User: The target is a prophage antirepressor-like protein from the Rhizobium/Agrobacterium group.

Target sequence: MKLLATRTMTIDAHDEDVPVIRLRFVMKPDGSSYFLTSDVGKFLELNNTDTNDCLEILEHWGVPFVQETVTDRGKVIGPVGLITEPDYRKLAVRAADHRASL

Starting nanobody binder: QVQLQESGGGLVQAGGSLRLSCAASERLSGIYTIGWFRQAPGREREFLAQINFVRRRTYYAESVKDRTTISRDNAKNTVYLEMNNLNADDTGIYFCAAVLLLGLSARGLEPYWGQGTQVTVSS

Co-folded model of the target and the binder:
Amino acid sequence: MKLLATRTMTIDAHDEDVPVIRLRFVMKPDGSSYFLTSDVGKFLELNNTDTNDCLEILEHWGVPFVQETVTDRGKVIGPVGLITEPDYRKLAVRAADHRASL
Amino acid sequence: QVQLQESGGGLVQAGGSLRLSCAASERLSGIYTIGWFRQAPGREREFLAQINFVRRRTYYAESVKDRTTISRDNAKNTVYLEMNNLNADDTGIYFCAAVLLLGLSARGLEPYWGQGTQVTVSS
């Protein structure tokens, strides 16, 4: 059974117009962690508007991901795209290079 | 893992302007957002402005938006805060803070803070 954890991120701002970013995690029993590809895709602004996910760009850029069914507070969710922390870092670097080339 | 160095503080006359710099040890393309904050003695830290490099947007606190501009120079890895029409209530220590794209982990994201620069507004 997979446990879903959620974290949010802001710079310590009190202005209601500053967005709060949701980043969901899957923690496996061995202690390894994965991000949901839809959340990191939103964070990096890579999501396809039709799918609300970045799986096509992950495939195009050769960044590994998996698709699994996860459980959130007893509710089965899935399949969802999952990416490891190291592969997220590869994605973030590639996305930064892509933005710089525009 | 990023160092932020604020500069440009000092003594400024009321009605004058300030231009603060936040120099980052990392390229701005690796940074998600940089924000400016200030703290007067005995008061809580106050948000002023934020620039988001991924969303390519700026955000301002309502109390200062009419006289404040945040900007960047990518070649210098530097973000600037300009504020006009200063008054005594603008006196305080001004800080920048950054959230890095590569700083994301299962433990979350933690901002990196600069040391701060003192701004003193005289009458």

All structures and binding effects here are computed, not measured.

Is the predicted effect of the binder substitutions Tyr32→Leu and Gly108→Asp enhancing, neutral or detrimental?

Model: Strongly detrimental, so the starting binder remains the parent sequence. Tyr32 in CDR1 rests against target Phe43, while Gly108 in CDR3 grazes target Arg7. The variant cannot be placed reliably, so lost aromatic packing is only a possible cause.

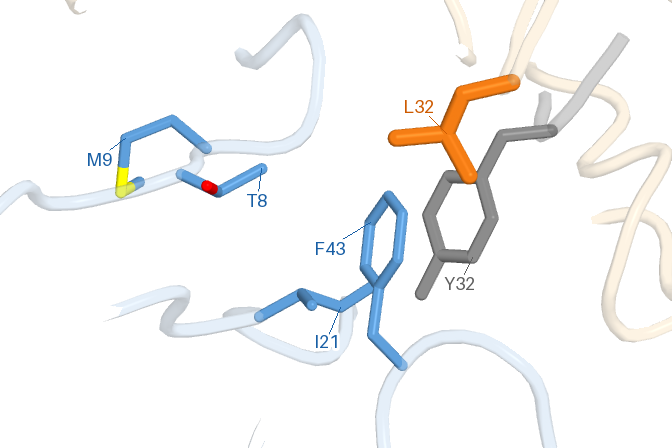
Tyr32→Leu near target Ile21 and Phe43, with the old side chain gray, the new one orange and target residues blue. Dashes in these pictures mark polar contacts in a single prediction; the text goes by what most predictions agree on, which may be fewer bonds.

User: What's the likely effect of Leu101→Ala with Ser105→His?

Model: Likely a large loss in binding, and neither is kept. Leu101 meets target Phe43, and its backbone hydrogen-bonds to target Tyr88; Ser105 skims target Phe35 and Glu85. No dependable complex emerges, perhaps because alanine leaves a gap or histidine crowds its neighbors.

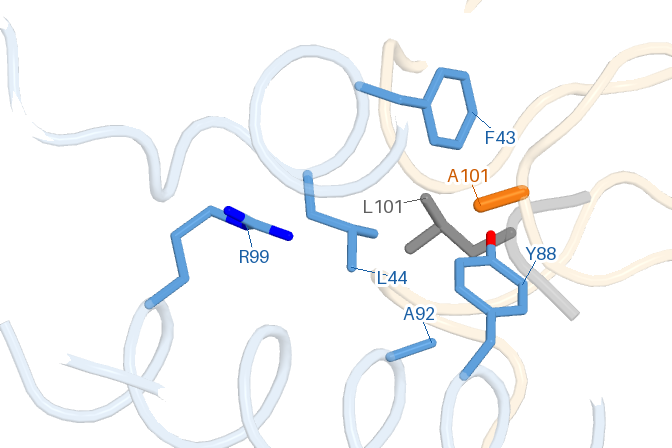
Leu101→Ala near target Phe43, Leu44 and Tyr88.

User: Does Tyr32→Leu with Arg55→Val give stronger binding than the parent sequence?

Model: No, predicted binding weakens sharply, and the pair is dropped. It replaces the side chains lying against target Phe43 and against target Pro19 and Glu45, respectively, leaving the binding mode uncertain. Leu32 again accompanies a loss, though it is not tested alone.

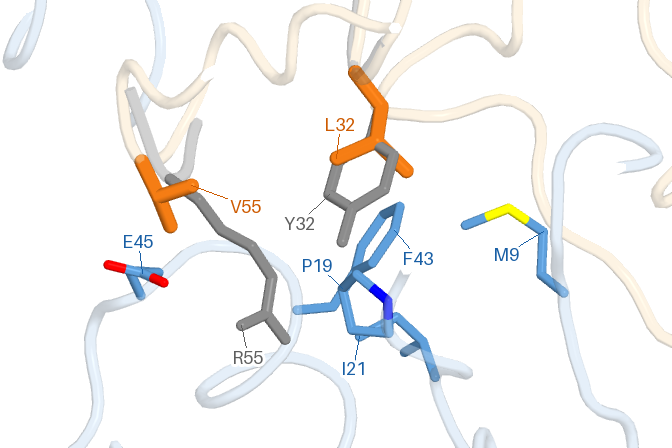
Arg55→Val and Tyr32→Leu overlaid on the parent's pose, near target Pro19, Phe43 and Glu45.

User: True or false: the variant with Val99→Ile and Pro111→Tyr binds less tightly than the parent sequence.

Model: False; it is predicted to bind more tightly and becomes the parent sequence. Val99 sits against target Ile11, which Ile99 only brushes, and neither proline nor tyrosine at 111 holds a steady contact. These contacts don't explain the gain.

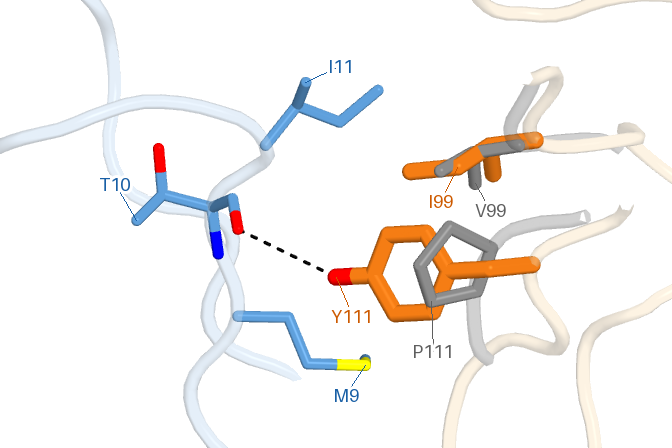
Val99→Ile and Pro111→Tyr near target Met9, Thr10 and Ile11.

User: Does Thr33→Asn with Arg57→Gly strengthen binding?

Model: Yes, predicted binding strengthens, and both carry forward. Thr33 has no stable contact in the parent, whereas the Asn33 amide hydrogen-bonds to target Asp12. Gly57 gives up only a faint touch on target Asp17. Elsewhere, binder Ser29 gains contacts with target Ala96, Arg99 and Ala100, while the CDR3 leucines lose some packing. Either substitution could be responsible.

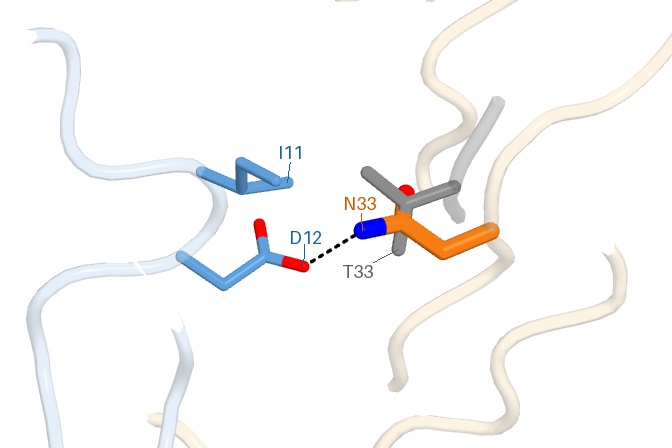
Thr33→Asn near target Ile11 and Asp12.

User: How would you classify Ser29→Tyr with Leu109→Phe?

Model: As highly detrimental to predicted affinity, so the parent stands. Ser29 hydrogen-bonds to the backbone of target Ala96, and Leu109 nestles against target Met9 and Ile11. The variant has no trustworthy placement; the rings may be too bulky.

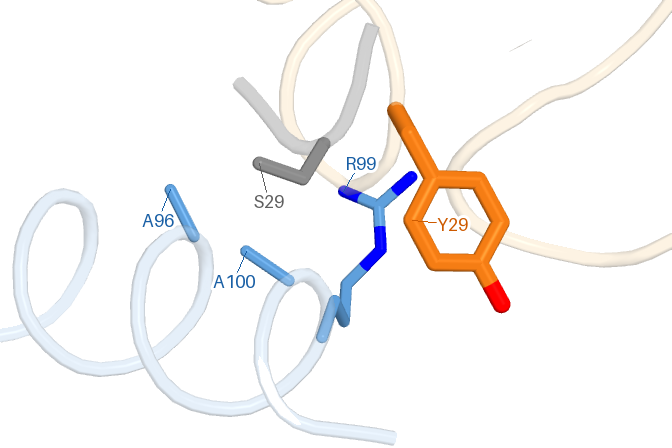
Ser29→Tyr overlaid on the parent's pose, near target Ala96, Arg99 and Ala100.

User: What should I expect from Val54→Thr with Tyr59→Lys?

Model: Likely no real change, and the parent stays. Thr54, shaped much like valine, still meets target Leu44 and Glu45 and adds target Arg99. Lys59 forms a salt bridge with target Asp17, where tyrosine has no lasting contact. Losses elsewhere, including binder Asn33's bond to target Asp12, may offset the gains.

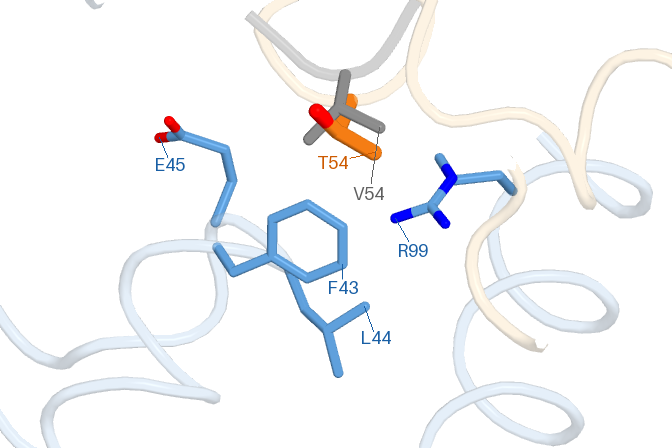
Val54→Thr near target Leu44, Glu45 and Arg99.

User: Does Ile31→Phe with Tyr111→Pro bring stronger binding?

Model: No, modelled binding is far weaker, and both are discarded. Ile31's backbone bonds to target Arg99, and Tyr111 lightly touches target Ile11 and Asp12. The new contacts cannot be determined, but restoring proline undoes part of an earlier favorable pair.

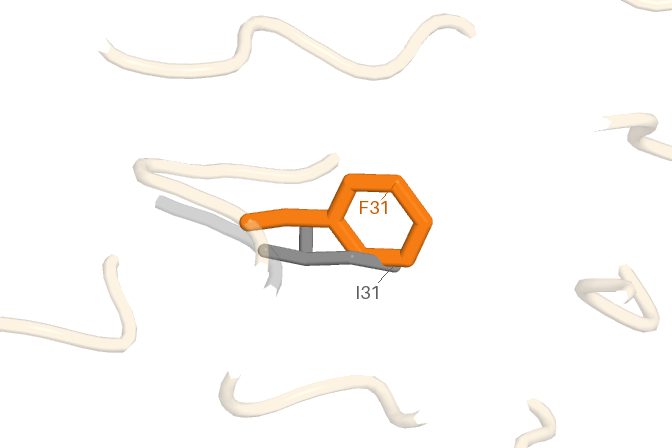
Ile31→Phe overlaid on the parent's pose, with no target residue close enough to draw.

User: True or false: Ser29→Asp with Ser105→Val loosens binding.

Model: True, by a wide predicted margin, so neither is adopted. Ser29 lies against the target helix at Ala96, and Ser105 grazes target Leu23, Phe25, Phe35 and Glu85. Added charge or branching may fit poorly, though there is no reliable structure to show it.

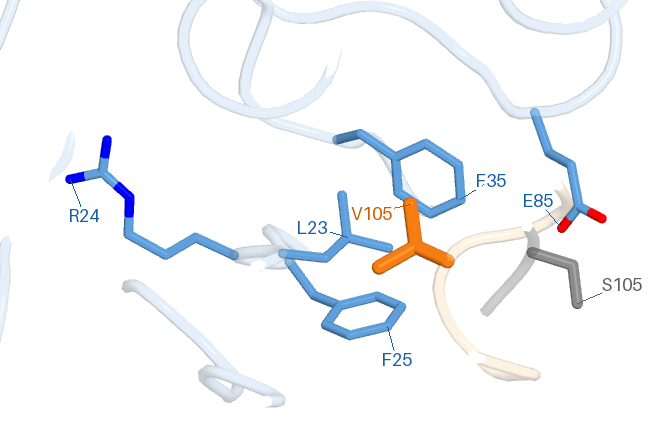
Ser105→Val overlaid on the parent's pose, near target Phe25, Phe35 and Glu85.

User: Does Gln50→Tyr with Leu102→Tyr strengthen binding?

Model: No, computed binding gets much weaker, and the parent is retained. Gln50 presses against target Asp12, while Tyr50 scarcely reaches target Ala13. Binder position 102 keeps target Ala92 but trades Arg89 for Val93. Other contacts slip too, suggesting that the rings disturb the fit.

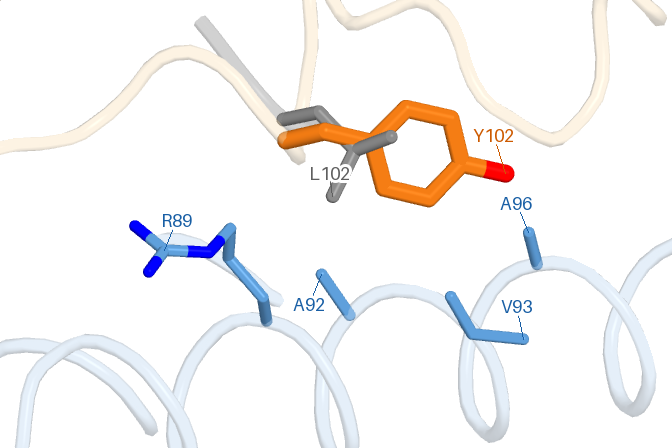
Leu102→Tyr near target Arg89, Ala92 and Val93.

User: Is Gly57→Arg with Tyr59→Pro enhancing, neutral or detrimental?

Model: Enhancing, by prediction, and this becomes the parent sequence. Neither old residue engages the target steadily. Now the binder shifts: Arg57 forms salt bridges with target Asp15, Glu16 and Asp17, Pro59 rests on target Asp15, and binder Arg55 also pairs with that aspartate. Positive charge suits this acidic loop. Since Arg57 hardly reaches it in an earlier parent, proline may help position it.

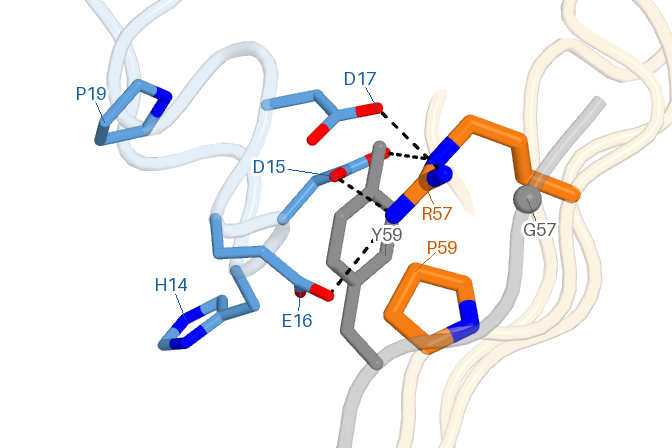
Gly57→Arg and Tyr59→Pro near target Asp15, Glu16 and Asp17.

User: What's the likely effect of Asn33→Tyr with Val54→Ser?

Model: Likely a loss in binding, so neither is kept. Asn33 only brushes target Ala13; tyrosine leans on it and bonds to the backbone of target Asp12. Ser54 exchanges valine's packing against target Leu44 and Glu45 for a hydrogen bond to target Arg99, and binder Leu101 leaves target Phe43. The new bonds apparently don't repay the lost packing.

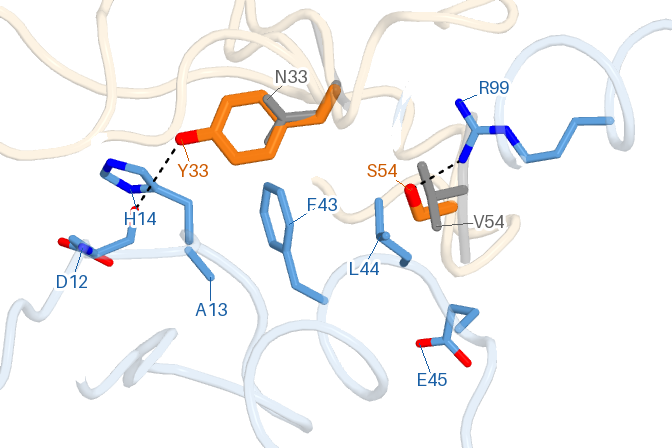
Val54→Ser and Asn33→Tyr near target Asp12, Ala13, Leu44 and Arg99.

User: Does Val54→Thr with Leu104→Pro bind more strongly than the parent sequence?

Model: No, predicted binding falls steeply, and the parent stays. Val54 meets target Leu44 and Glu45, and Leu104 sits among target Met9, Leu23, Phe35 and Tyr88. The variant finds no convincing position. With Thr54 tolerated in an earlier pair, suspicion falls on proline, which shrinks a hydrophobic anchor and constrains the backbone.

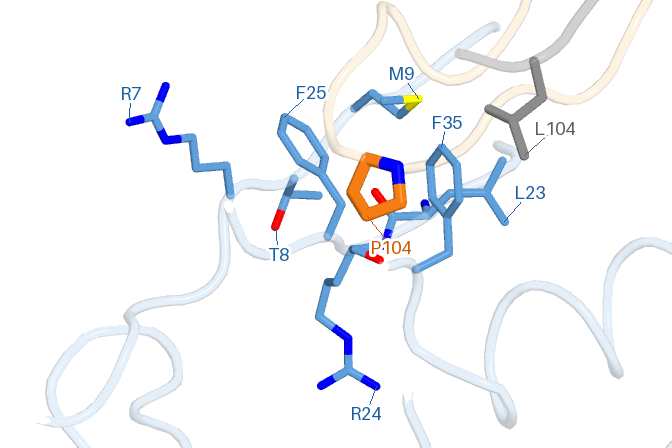
Leu104→Pro overlaid on the parent's pose, near target Met9, Leu23 and Phe35.

User: True or false: Arg57→His with Gly108→Met binds less tightly.

Model: True, much less tightly in the prediction, so both are dropped. Shorter and mostly uncharged, His57 touches target Val18 and loses arginine's salt bridges to the acidic loop. Met108, like glycine, only skims target Met9, making the lost charge the likelier cause.

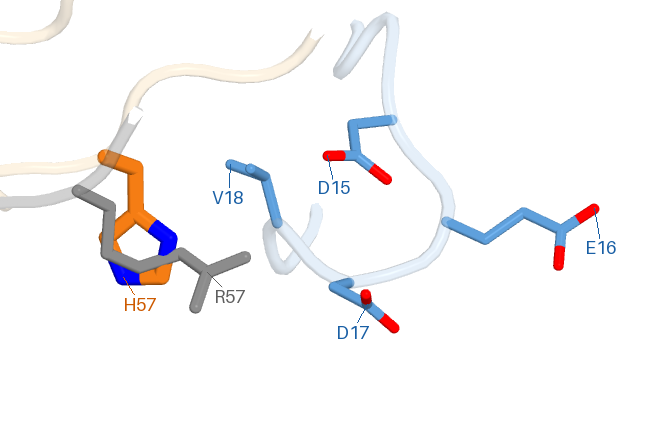
Arg57→His near target Asp15, Glu16, Asp17 and Val18.

User: Does Arg55→Gly with Tyr111→Pro strengthen binding?

Model: No, expected binding is far weaker, and the parent holds. Arg55 pairs with target Asp15 and Glu45. Tyr111 now lies against target Ile11 and His14 and bonds to the backbone of target Asp12. The variant cannot be placed with confidence, plausibly because it lacks both that charge and that ring.

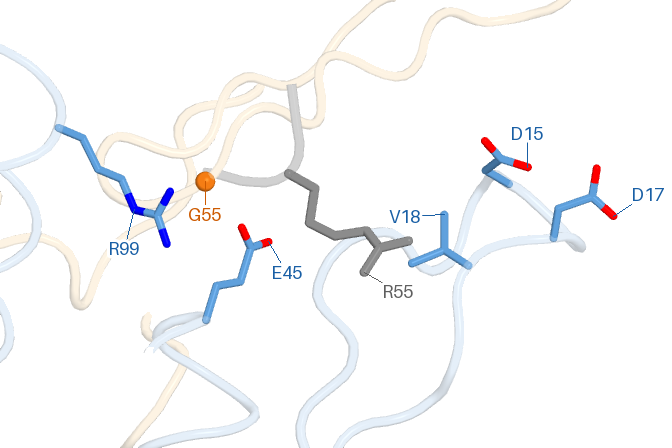
Arg55→Gly near target Asp15, Val18 and Glu45.

User: How would you classify Leu101→Trp with Leu102→Tyr?

Model: As strongly detrimental to modelled affinity, so neither carries forward. Trp101 keeps the backbone bond to target Tyr88 but moves from target Phe43 to Leu44 and Arg99. Tyr102 retains target Arg89 and loses Val93. Both Tyr102 variants fare badly, hinting that this helical surface prefers leucine.

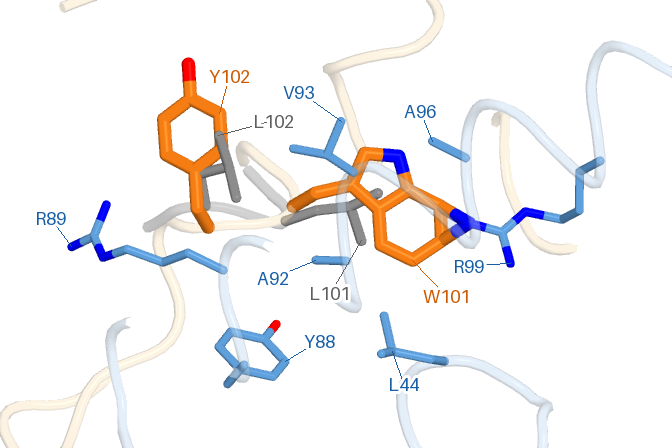
Leu101→Trp and Leu102→Tyr near target Leu44, Tyr88, Arg89 and Val93.

User: What's the likely effect of Ile99→Arg with Leu101→Pro?

Model: Likely a large loss, leaving the parent in place. Ile99 covers target Ile11, and Leu101 engages target Phe43 and Tyr88. No reliable complex results. Arginine may bury a charge, and proline may disrupt the backbone hydrogen bond.

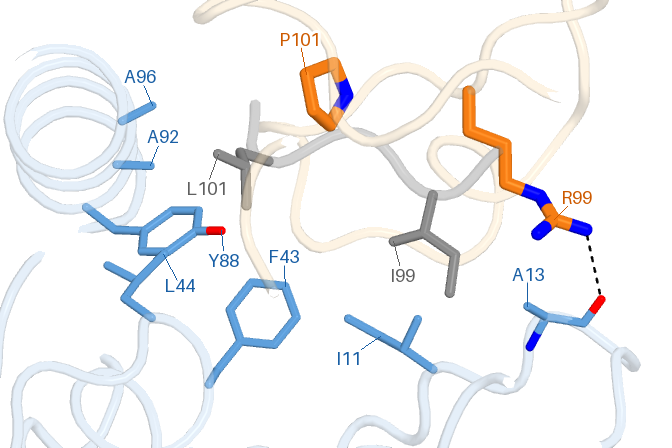
Leu101→Pro and Ile99→Arg near target Ile11, Phe43 and Tyr88.

User: Does Leu101→Ile with Glu110→Tyr bring stronger binding?

Model: No; predicted binding roughly matches the parent sequence, which stays. Ile101 swaps target Phe43 for Leu44 and Ala92 while preserving the backbone bond to target Tyr88, so a similarly sized aliphatic residue seems acceptable. Either residue at binder position 110 merely grazes target Ile11.

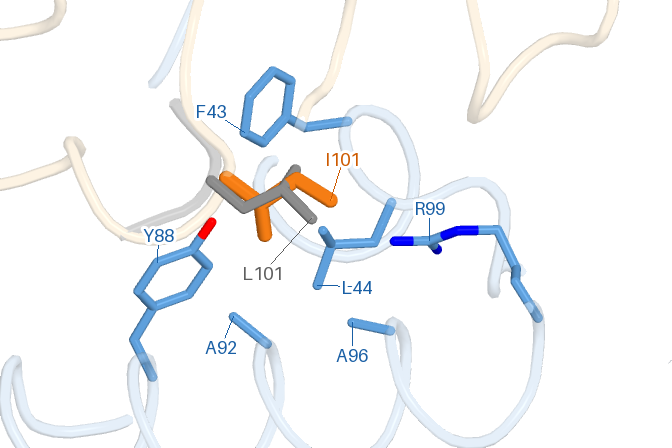
Leu101→Ile near target Phe43, Leu44, Tyr88 and Ala92.

User: True or false: Pro59→Ala with Ile99→Trp binds less tightly.

Model: True, the predicted loss is large, and neither is kept. Pro59 contacts target Asp15 and Ile99 contacts target Ile11, but the variant's arrangement is unresolved. Tryptophan may overfill its site, or alanine may loosen CDR2.

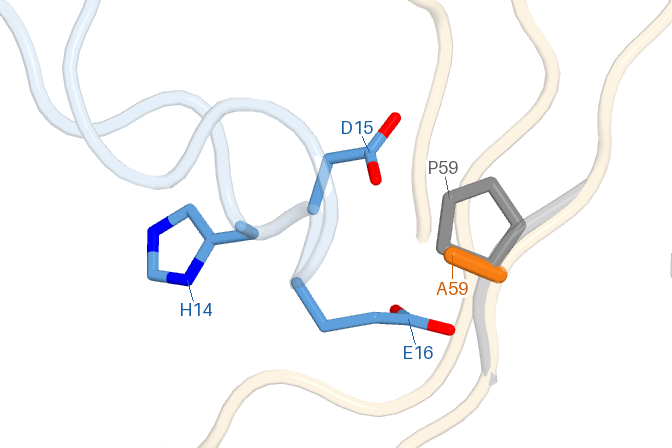
Pro59→Ala overlaid on the parent's pose, near target His14, Asp15 and Glu16.

User: Which design is best overall?

Model: The one carrying Thr33→Asn, Tyr59→Pro, Val99→Ile and Pro111→Tyr, with Arg57 restored. It is predicted to bind far better than the start, with a confidently modelled interface.

Final sequence: QVQLQESGGGLVQAGGSLRLSCAASERLSGIYNIGWFRQAPGREREFLAQINFVRRRTPYAESVKDRTTISRDNAKNTVYLEMNNLNADDTGIYFCAAILLLGLSARGLEYYWGQGTQVTVSS

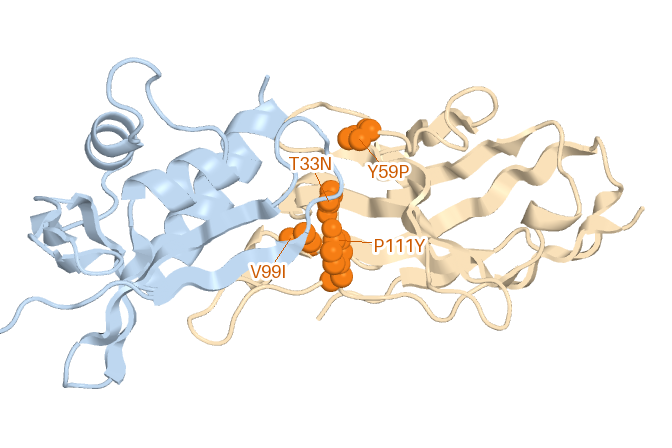
The final complex, with the target pale blue, the binder pale orange and side chains that differ from the start as orange spheres.

User: What does this target want from a binder?

Model: The predictions favor positive charge in CDR2 and closely fitted hydrophobic residues in CDR3. Binder Arg55 and Arg57 engage the target's acidic Asp15 to Asp17 loop, with binder Pro59 alongside. Binder position 54 suits valine, and perhaps threonine, against target Leu44.

In CDR3, they favor medium aliphatic side chains: Ile99 and Leu109 on target Ile11, leucine or isoleucine at 101 with its backbone bonded to target Tyr88, Leu102 on target Arg89 and Val93, and Leu104 among target Met9, Leu23, Phe35 and Tyr88. Rings suit binder Tyr32, against target Phe43, and Tyr111, against target Ile11 and His14.

The predictions argue against removing the CDR2 arginines or Tyr111, putting proline at binder position 101 or 104, adding charge at 99, or adding bulk at 29, 99, 101, 102 or 105. Because every trial pairs substitutions, these preferences for single positions remain inferences.